The target is GCM10011354_19340, a UPF0102 protein from Nitriliruptoria, possibly just one domain of it. The site centers on an exposed strand, flanked by helices and loops. The binder is a nanobody, and residues are numbered sequentially along each chain.

Target sequence: MDTNGTCTRPLPATALAGGTRALGRLGEDLAAQHLQADDRLEIVARNWRLSAGELRGELDLVALDHRTGTVVVCEVKTRRDAQHFGGALQAVGPRKRARLRALTGAFLCEAGLGLPHARIDLVAVDLGRHPVLHHVRDAL

Starting nanobody: DVQLVESGGGLVQPGGSLRLSCAASESTISRNAMAWYRQGPGEQRELVAVITSRRLPMYADSVKGRFTISRDNAKNMVYLLMSNLRPEDTAVYYCNRANRDPWGQGTQVTVSS

All structures and binding outcomes here come from computation, not measurement.

Initially, the binder's Ala33, Val50, Met58 and Ala98 surround target Val44. Its Ser53 and Ala33 backbone hydrogen-bond to target Glu42, while Asn99 hydrogen-bonds to target Gln36 and Asp101 forms a salt bridge with target Arg25. Every mutation is made in the binder and judged against the working design, the best so far.

## Mutant 1

Changing tyrosine 59 to histidine, alanine 98 to phenylalanine and aspartate 101 to glutamine is predicted to be deleterious. No reliable pose emerges. In CDR3, Ala98 fits against target Val44, where a ring may be too bulky, and glutamine lacks the charge that pairs Asp101 with target Arg25. Tyr59 only grazes target Glu110. The starting design stays.

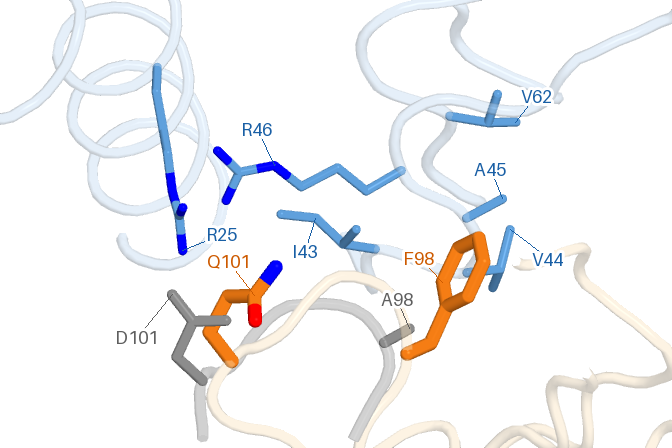
Alanine 98 to phenylalanine and aspartate 101 to glutamine, overlaid on the earlier pose near target Arg25 and Val44, with old side chains gray, new ones orange and target residues blue. The close-ups each come from a single predicted structure, whose polar contacts are dashed; a bond that most other predictions lack is treated as absent in the text.

## Mutant 2

With asparagine 32 to tyrosine, arginine 54 to lysine and asparagine 99 to aspartate, the nanobody is predicted to bind better. In CDR1, Tyr32 packs against target Gln36, whereas asparagine only brushed target Glu42. Asp99 gives up the hydrogen bond to Gln36 but gains a backbone one with target Arg46, whose positive charge may suit an acid nearby. Lys54 touches target His66 less than arginine did. All three mutations enter the working design.

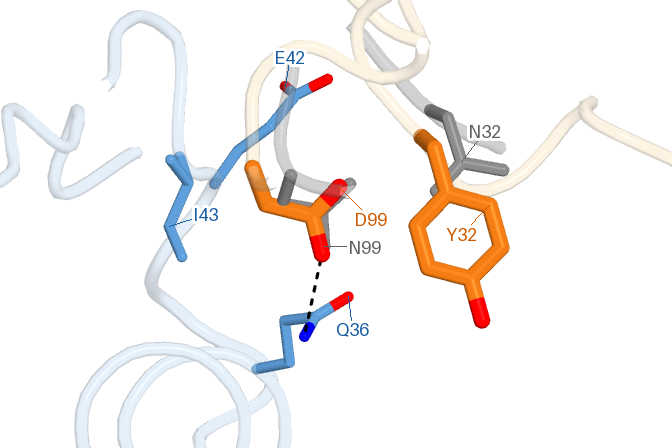
Asparagine 99 to aspartate and asparagine 32 to tyrosine, beside target Gln36, Glu42 and Ile43.

## Mutant 3

Lysine 54 to arginine, arginine 55 to glycine and aspartate 99 to asparagine together rank far lower. The complex cannot be placed confidently. Two mutations simply restore starting residues, casting suspicion on Gly55. Arg55 has no stable target contact, so the contacts offer no explanation, though glycine might loosen CDR2.

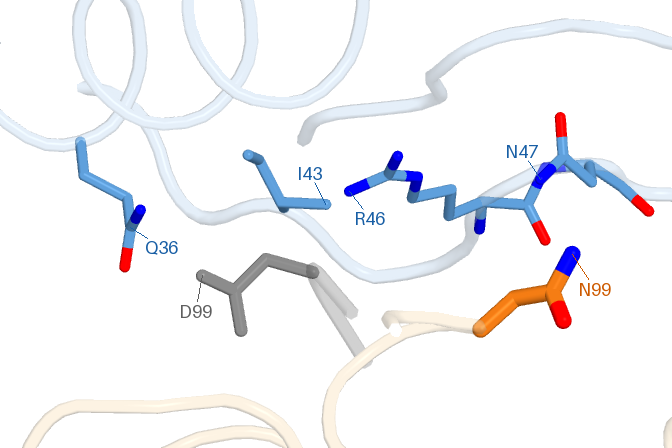
Aspartate 99 to asparagine, overlaid on the earlier pose near target Gln36, Ile43 and Arg46.

## Mutant 4

Combining tyrosine 32 to isoleucine, valine 50 to isoleucine and aspartate 101 to serine is predicted to be severely damaging. Ile32 loses the packing on target Gln36, while Ile50 still meets target Val44. Ser101 gives up aspartate's salt bridges to target Arg25 and Arg46 and its hydrogen bond to target Asn47. Which change matters most is unresolved.

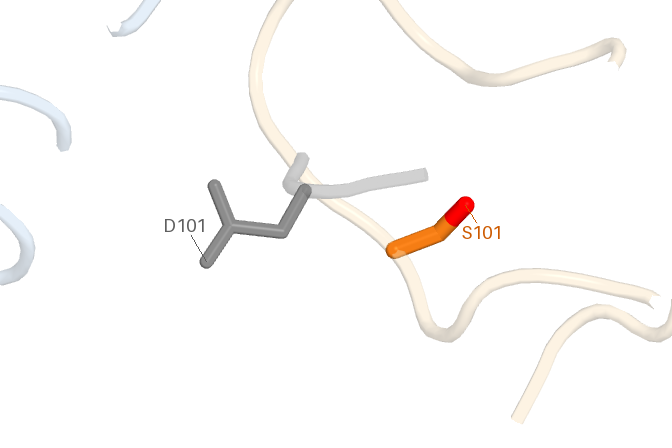
Aspartate 101 to serine, with the old binder overlaid on the new pose and no target residue near enough to draw.

## Mutant 5

The mutant carrying tyrosine 32 to tryptophan, proline 57 to glutamate and methionine 58 to serine is predicted to bind much worse. Its pose is uncertain. In CDR2, Met58 covers target Val44 and Leu113, a greasy patch that a short, polar serine is unlikely to fill. Glu57 would also bring charge near Leu113, and Trp32 enlarges the ring beside target Gln36.

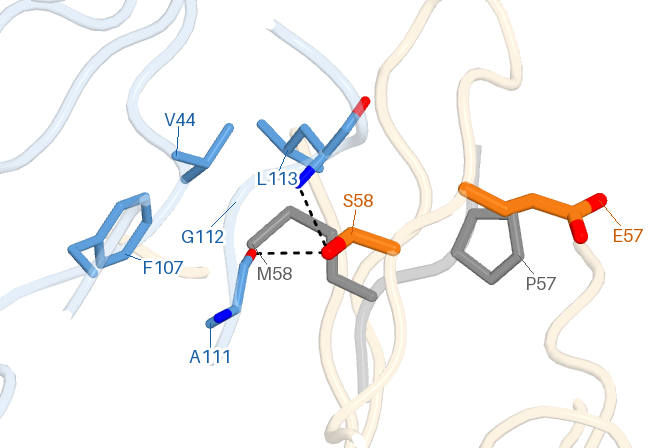
Methionine 58 to serine and proline 57 to glutamate, near target Val44, Phe107 and Leu113.

## Mutant 6

Threonine 52 to tryptophan, methionine 58 to asparagine and alanine 98 to aspartate give a much lower ranking. No convincing complex is found. Asn58 and Asp98 put polar groups where nonpolar ones meet target Val44, and burying them is probably costly. Thr52 lightly touches target Glu42, Val44 and Leu64, perhaps leaving too little room for tryptophan.

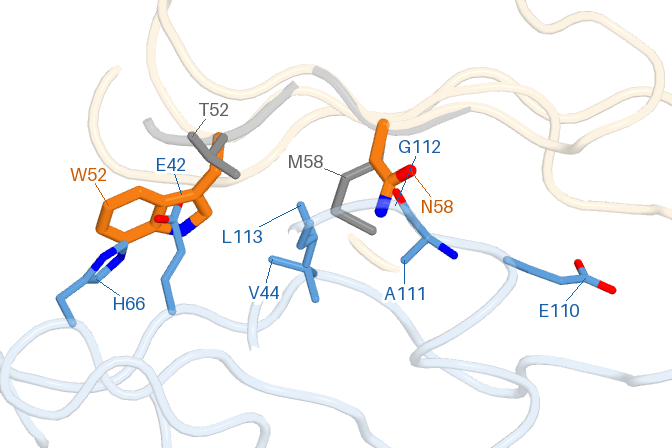
Methionine 58 to asparagine and threonine 52 to tryptophan, overlaid on the earlier pose near target Glu42, Val44 and Leu113.

## Mutant 7

Valine 50 to isoleucine, methionine 58 to valine and aspartate 99 to tryptophan are predicted to be strongly deleterious together. The pose becomes unreliable. Ile50 and Val58 keep the surface facing target Val44 hydrophobic but reshape it, and valine lacks methionine's reach. Trp99 may crowd the space by target Gln36 and Ile43.

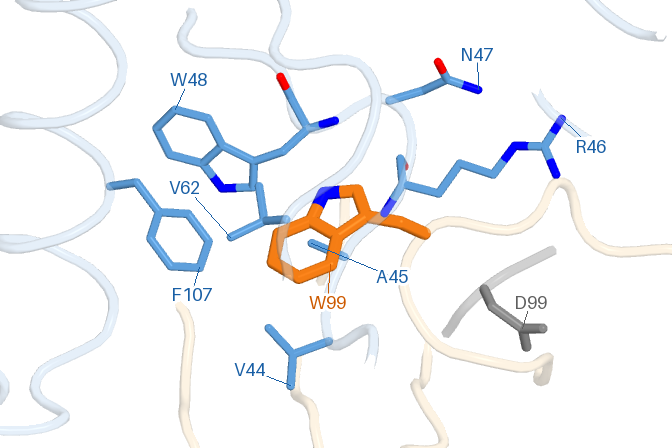
Aspartate 99 to tryptophan, overlaid on the earlier pose near target Arg46, Asn47 and Trp48.

## Mutant 8

After tyrosine 32 to valine, tyrosine 59 to tryptophan and aspartate 99 to asparagine, predicted binding is far worse. No trustworthy pose remains. Valine may fall short of target Gln36, and tryptophan adds bulk where Tyr59 skims target Glu110. Asn99 fits the starting interface, so it seems a less likely cause.

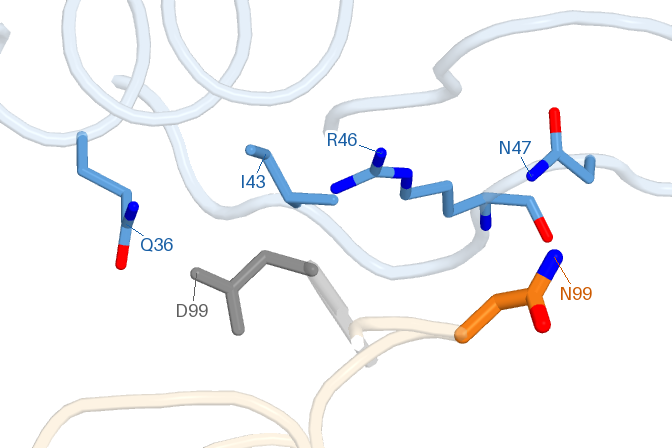
Aspartate 99 to asparagine, overlaid on the earlier pose beside target Gln36, Arg46 and Asn47.

## Mutant 9

A mutant with threonine 52 to tryptophan, alanine 98 to methionine and aspartate 101 to tryptophan ranks far lower. It has no dependable pose. Every side chain grows, and positions 52 and 98 both border target Val44, suggesting overcrowding. Trp101 also cannot form salt bridges with the target's arginines.

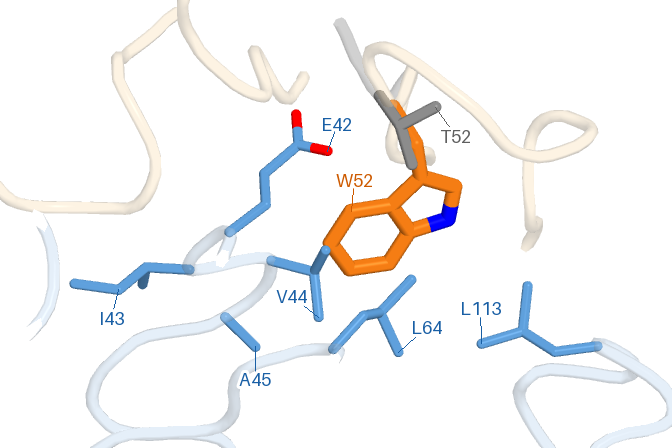
Threonine 52 to tryptophan, overlaid on the earlier pose near target Glu42, Val44 and Leu64.

## Mutant 10

Introducing serine 53 to threonine, aspartate 99 to tyrosine and aspartate 101 to valine is predicted to be highly damaging. The binder's placement is unclear. Threonine keeps a hydroxyl, but its methyl could disturb Ser53's hydrogen bonding to target Glu42. CDR3 meanwhile trades its acids for larger or greasier groups beside target Arg46.

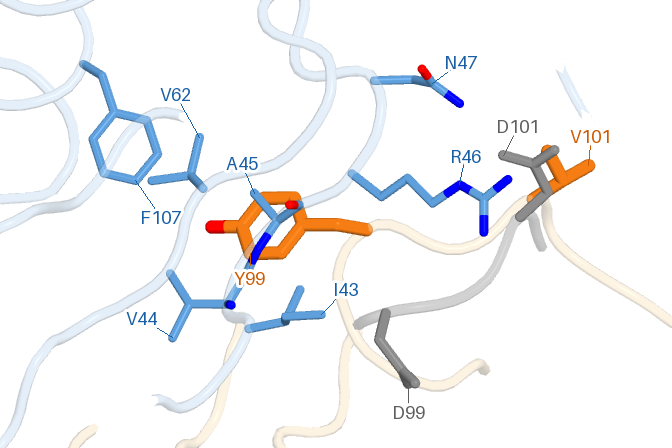
Aspartate 99 to tyrosine and aspartate 101 to valine, overlaid on the earlier pose near target Ile43, Arg46 and Asn47.

## Mutant 11

Tyrosine 32 to arginine, alanine 33 to isoleucine and aspartate 99 to glutamate leave the nanobody predicted to bind much worse. No pose is well supported. Ala33 sits against target Glu42 and Val44, so extra bulk could pull its backbone hydrogen bond apart. Glu99 keeps the charge but lengthens the side chain, and Arg32 removes the ring near target Gln36.

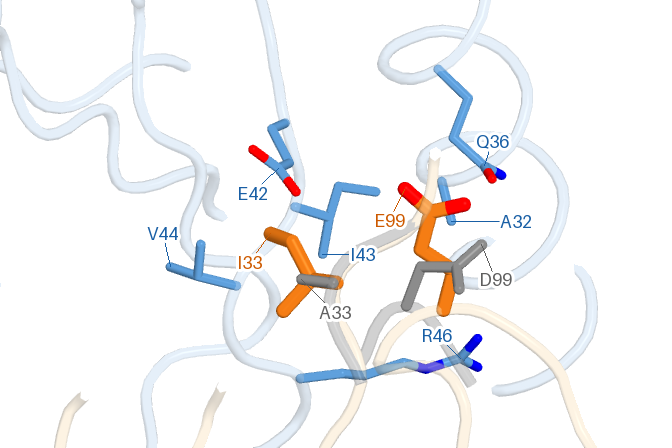
Alanine 33 to isoleucine and aspartate 99 to glutamate, overlaid on the earlier pose near target Gln36, Glu42 and Val44.

## Mutant 12

The set of serine 53 to histidine, proline 57 to isoleucine and aspartate 99 to isoleucine ranks much lower. Again the pose is doubtful. Histidine may not fit where serine meets target Glu42, and Ile99 offers no polar group to target Gln36 or Arg46. Pro57 has only a glancing contact with target Leu113.

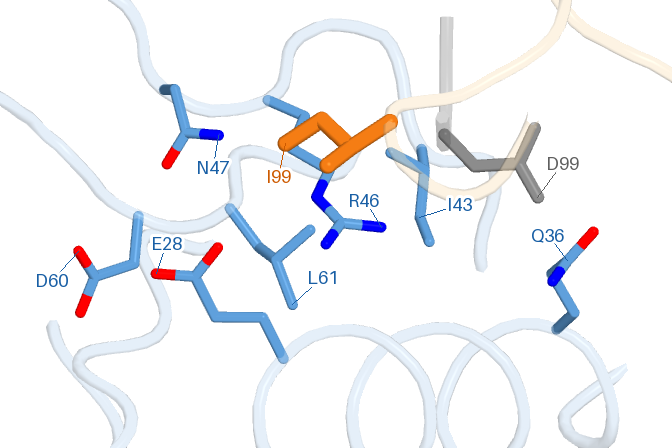
Aspartate 99 to isoleucine, overlaid on the earlier pose near target Gln36, Ile43 and Arg46.

## Mutant 13

Proline 57 to alanine, aspartate 99 to asparagine and aspartate 101 to glycine are predicted to be beneficial together. Asn99 regains the hydrogen bond to target Gln36 but loses the backbone one to Arg46. Ala57 brushes target Ala111 to Leu113, while binder Lys54 settles against target His66 and Met58 reaches target Trp48.

Gly101 makes no lasting contact, so the Asp101 salt bridges are dispensable here and may not explain the earlier setbacks. Glycine perhaps lets CDR3 adjust, although binder Arg100 now lies near the like-charged target Arg46. This becomes the working design.

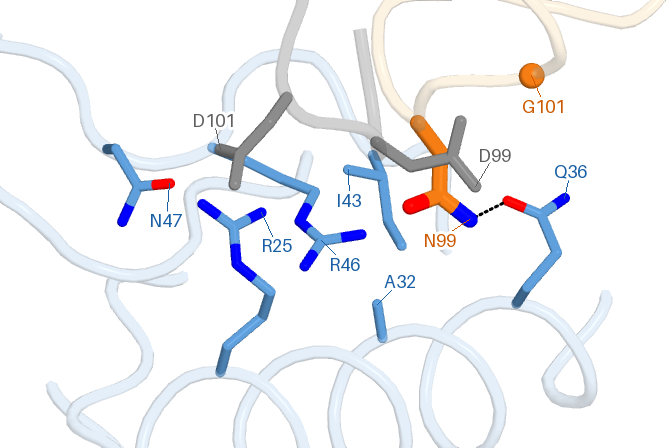
Aspartate 99 to asparagine and aspartate 101 to glycine, near target Arg25, Gln36 and Arg46.

## Mutant 14

With isoleucine 29 to leucine, asparagine 99 to aspartate and arginine 100 to histidine, the design ranks higher. His100 still packs on target Arg46, losing a hydrogen bond to target Asn47 but plausibly easing charge repulsion. Asp99 now holds both the Gln36 hydrogen bond and the backbone one to Arg46. Position 29 stays clear of the target.

The binder's framework Gln44 and Arg45 newly engage target Arg49, and Asp61 gains a backbone hydrogen bond with target Glu110, while Met58 leaves target Trp48 and Phe107. All three mutations are kept.

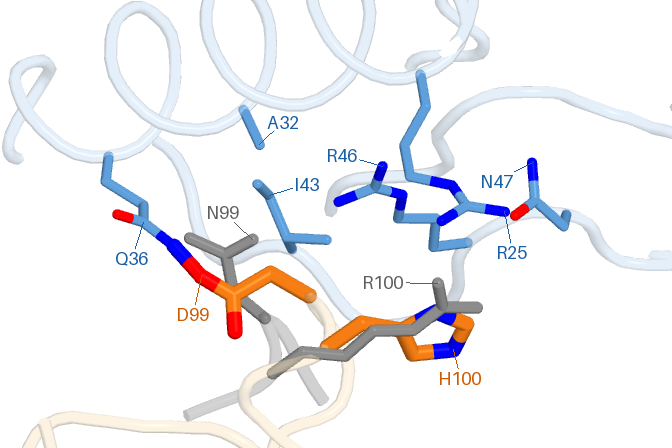
Asparagine 99 to aspartate and arginine 100 to histidine, near target Gln36, Arg46 and Asn47.

## Mutant 15

Tyrosine 32 to tryptophan, alanine 33 to valine and methionine 58 to isoleucine are predicted to be very damaging in combination. No credible pose results. Tyr32 by now only grazes target Glu42. Valine may crowd Ala33's snug position, and branched isoleucine may not follow Met58 across target Val44, Ala111 and Leu113.

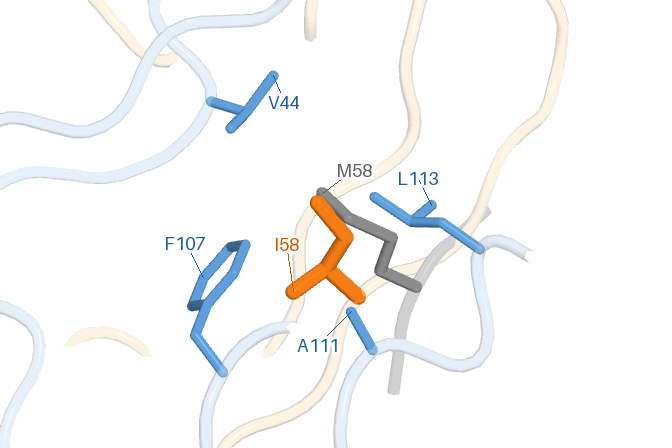
Methionine 58 to isoleucine, near target Val44, Phe107, Ala111 and Leu113.

## What the target wants

Mutant 14 is the best overall, with a confidently modelled interface, and is predicted to bind far better than the start. It carries Leu29, Tyr32, Lys54, Ala57, Asp99, His100 and Gly101.

Final nanobody: DVQLVESGGGLVQPGGSLRLSCAASESTLSRYAMAWYRQGPGEQRELVAVITSKRLAMYADSVKGRFTISRDNAKNMVYLLMSNLRPEDTAVYYCNRADHGPWGQGTQVTVSS

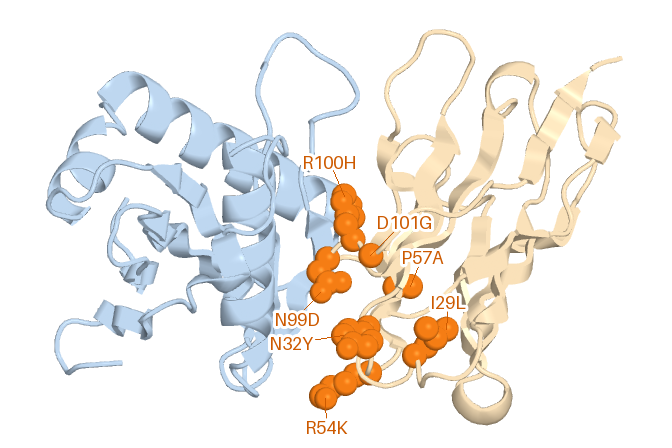
The final complex, with the target pale blue, the binder pale orange and side chains that differ from the start as orange spheres.

Because mutations always come in groups, each positional preference is an inference. The predictions favor a close nonpolar fit around target Val44: small alanines at binder positions 33 and 98, valine at 50, and a long, flexible methionine at 58 that also reaches target Leu113. They favor a small hydroxyl at 53 for target Glu42, and a short polar residue at 99, aspartate or asparagine, for target Gln36. Beside target Arg46, the best design uses histidine at 100 and needs no salt bridge from 101.

The predictions argue against added bulk at binder positions 33, 50, 52, 53, 98 and 99, polar or branched replacements for Met58, and possibly positive charge facing target Arg46.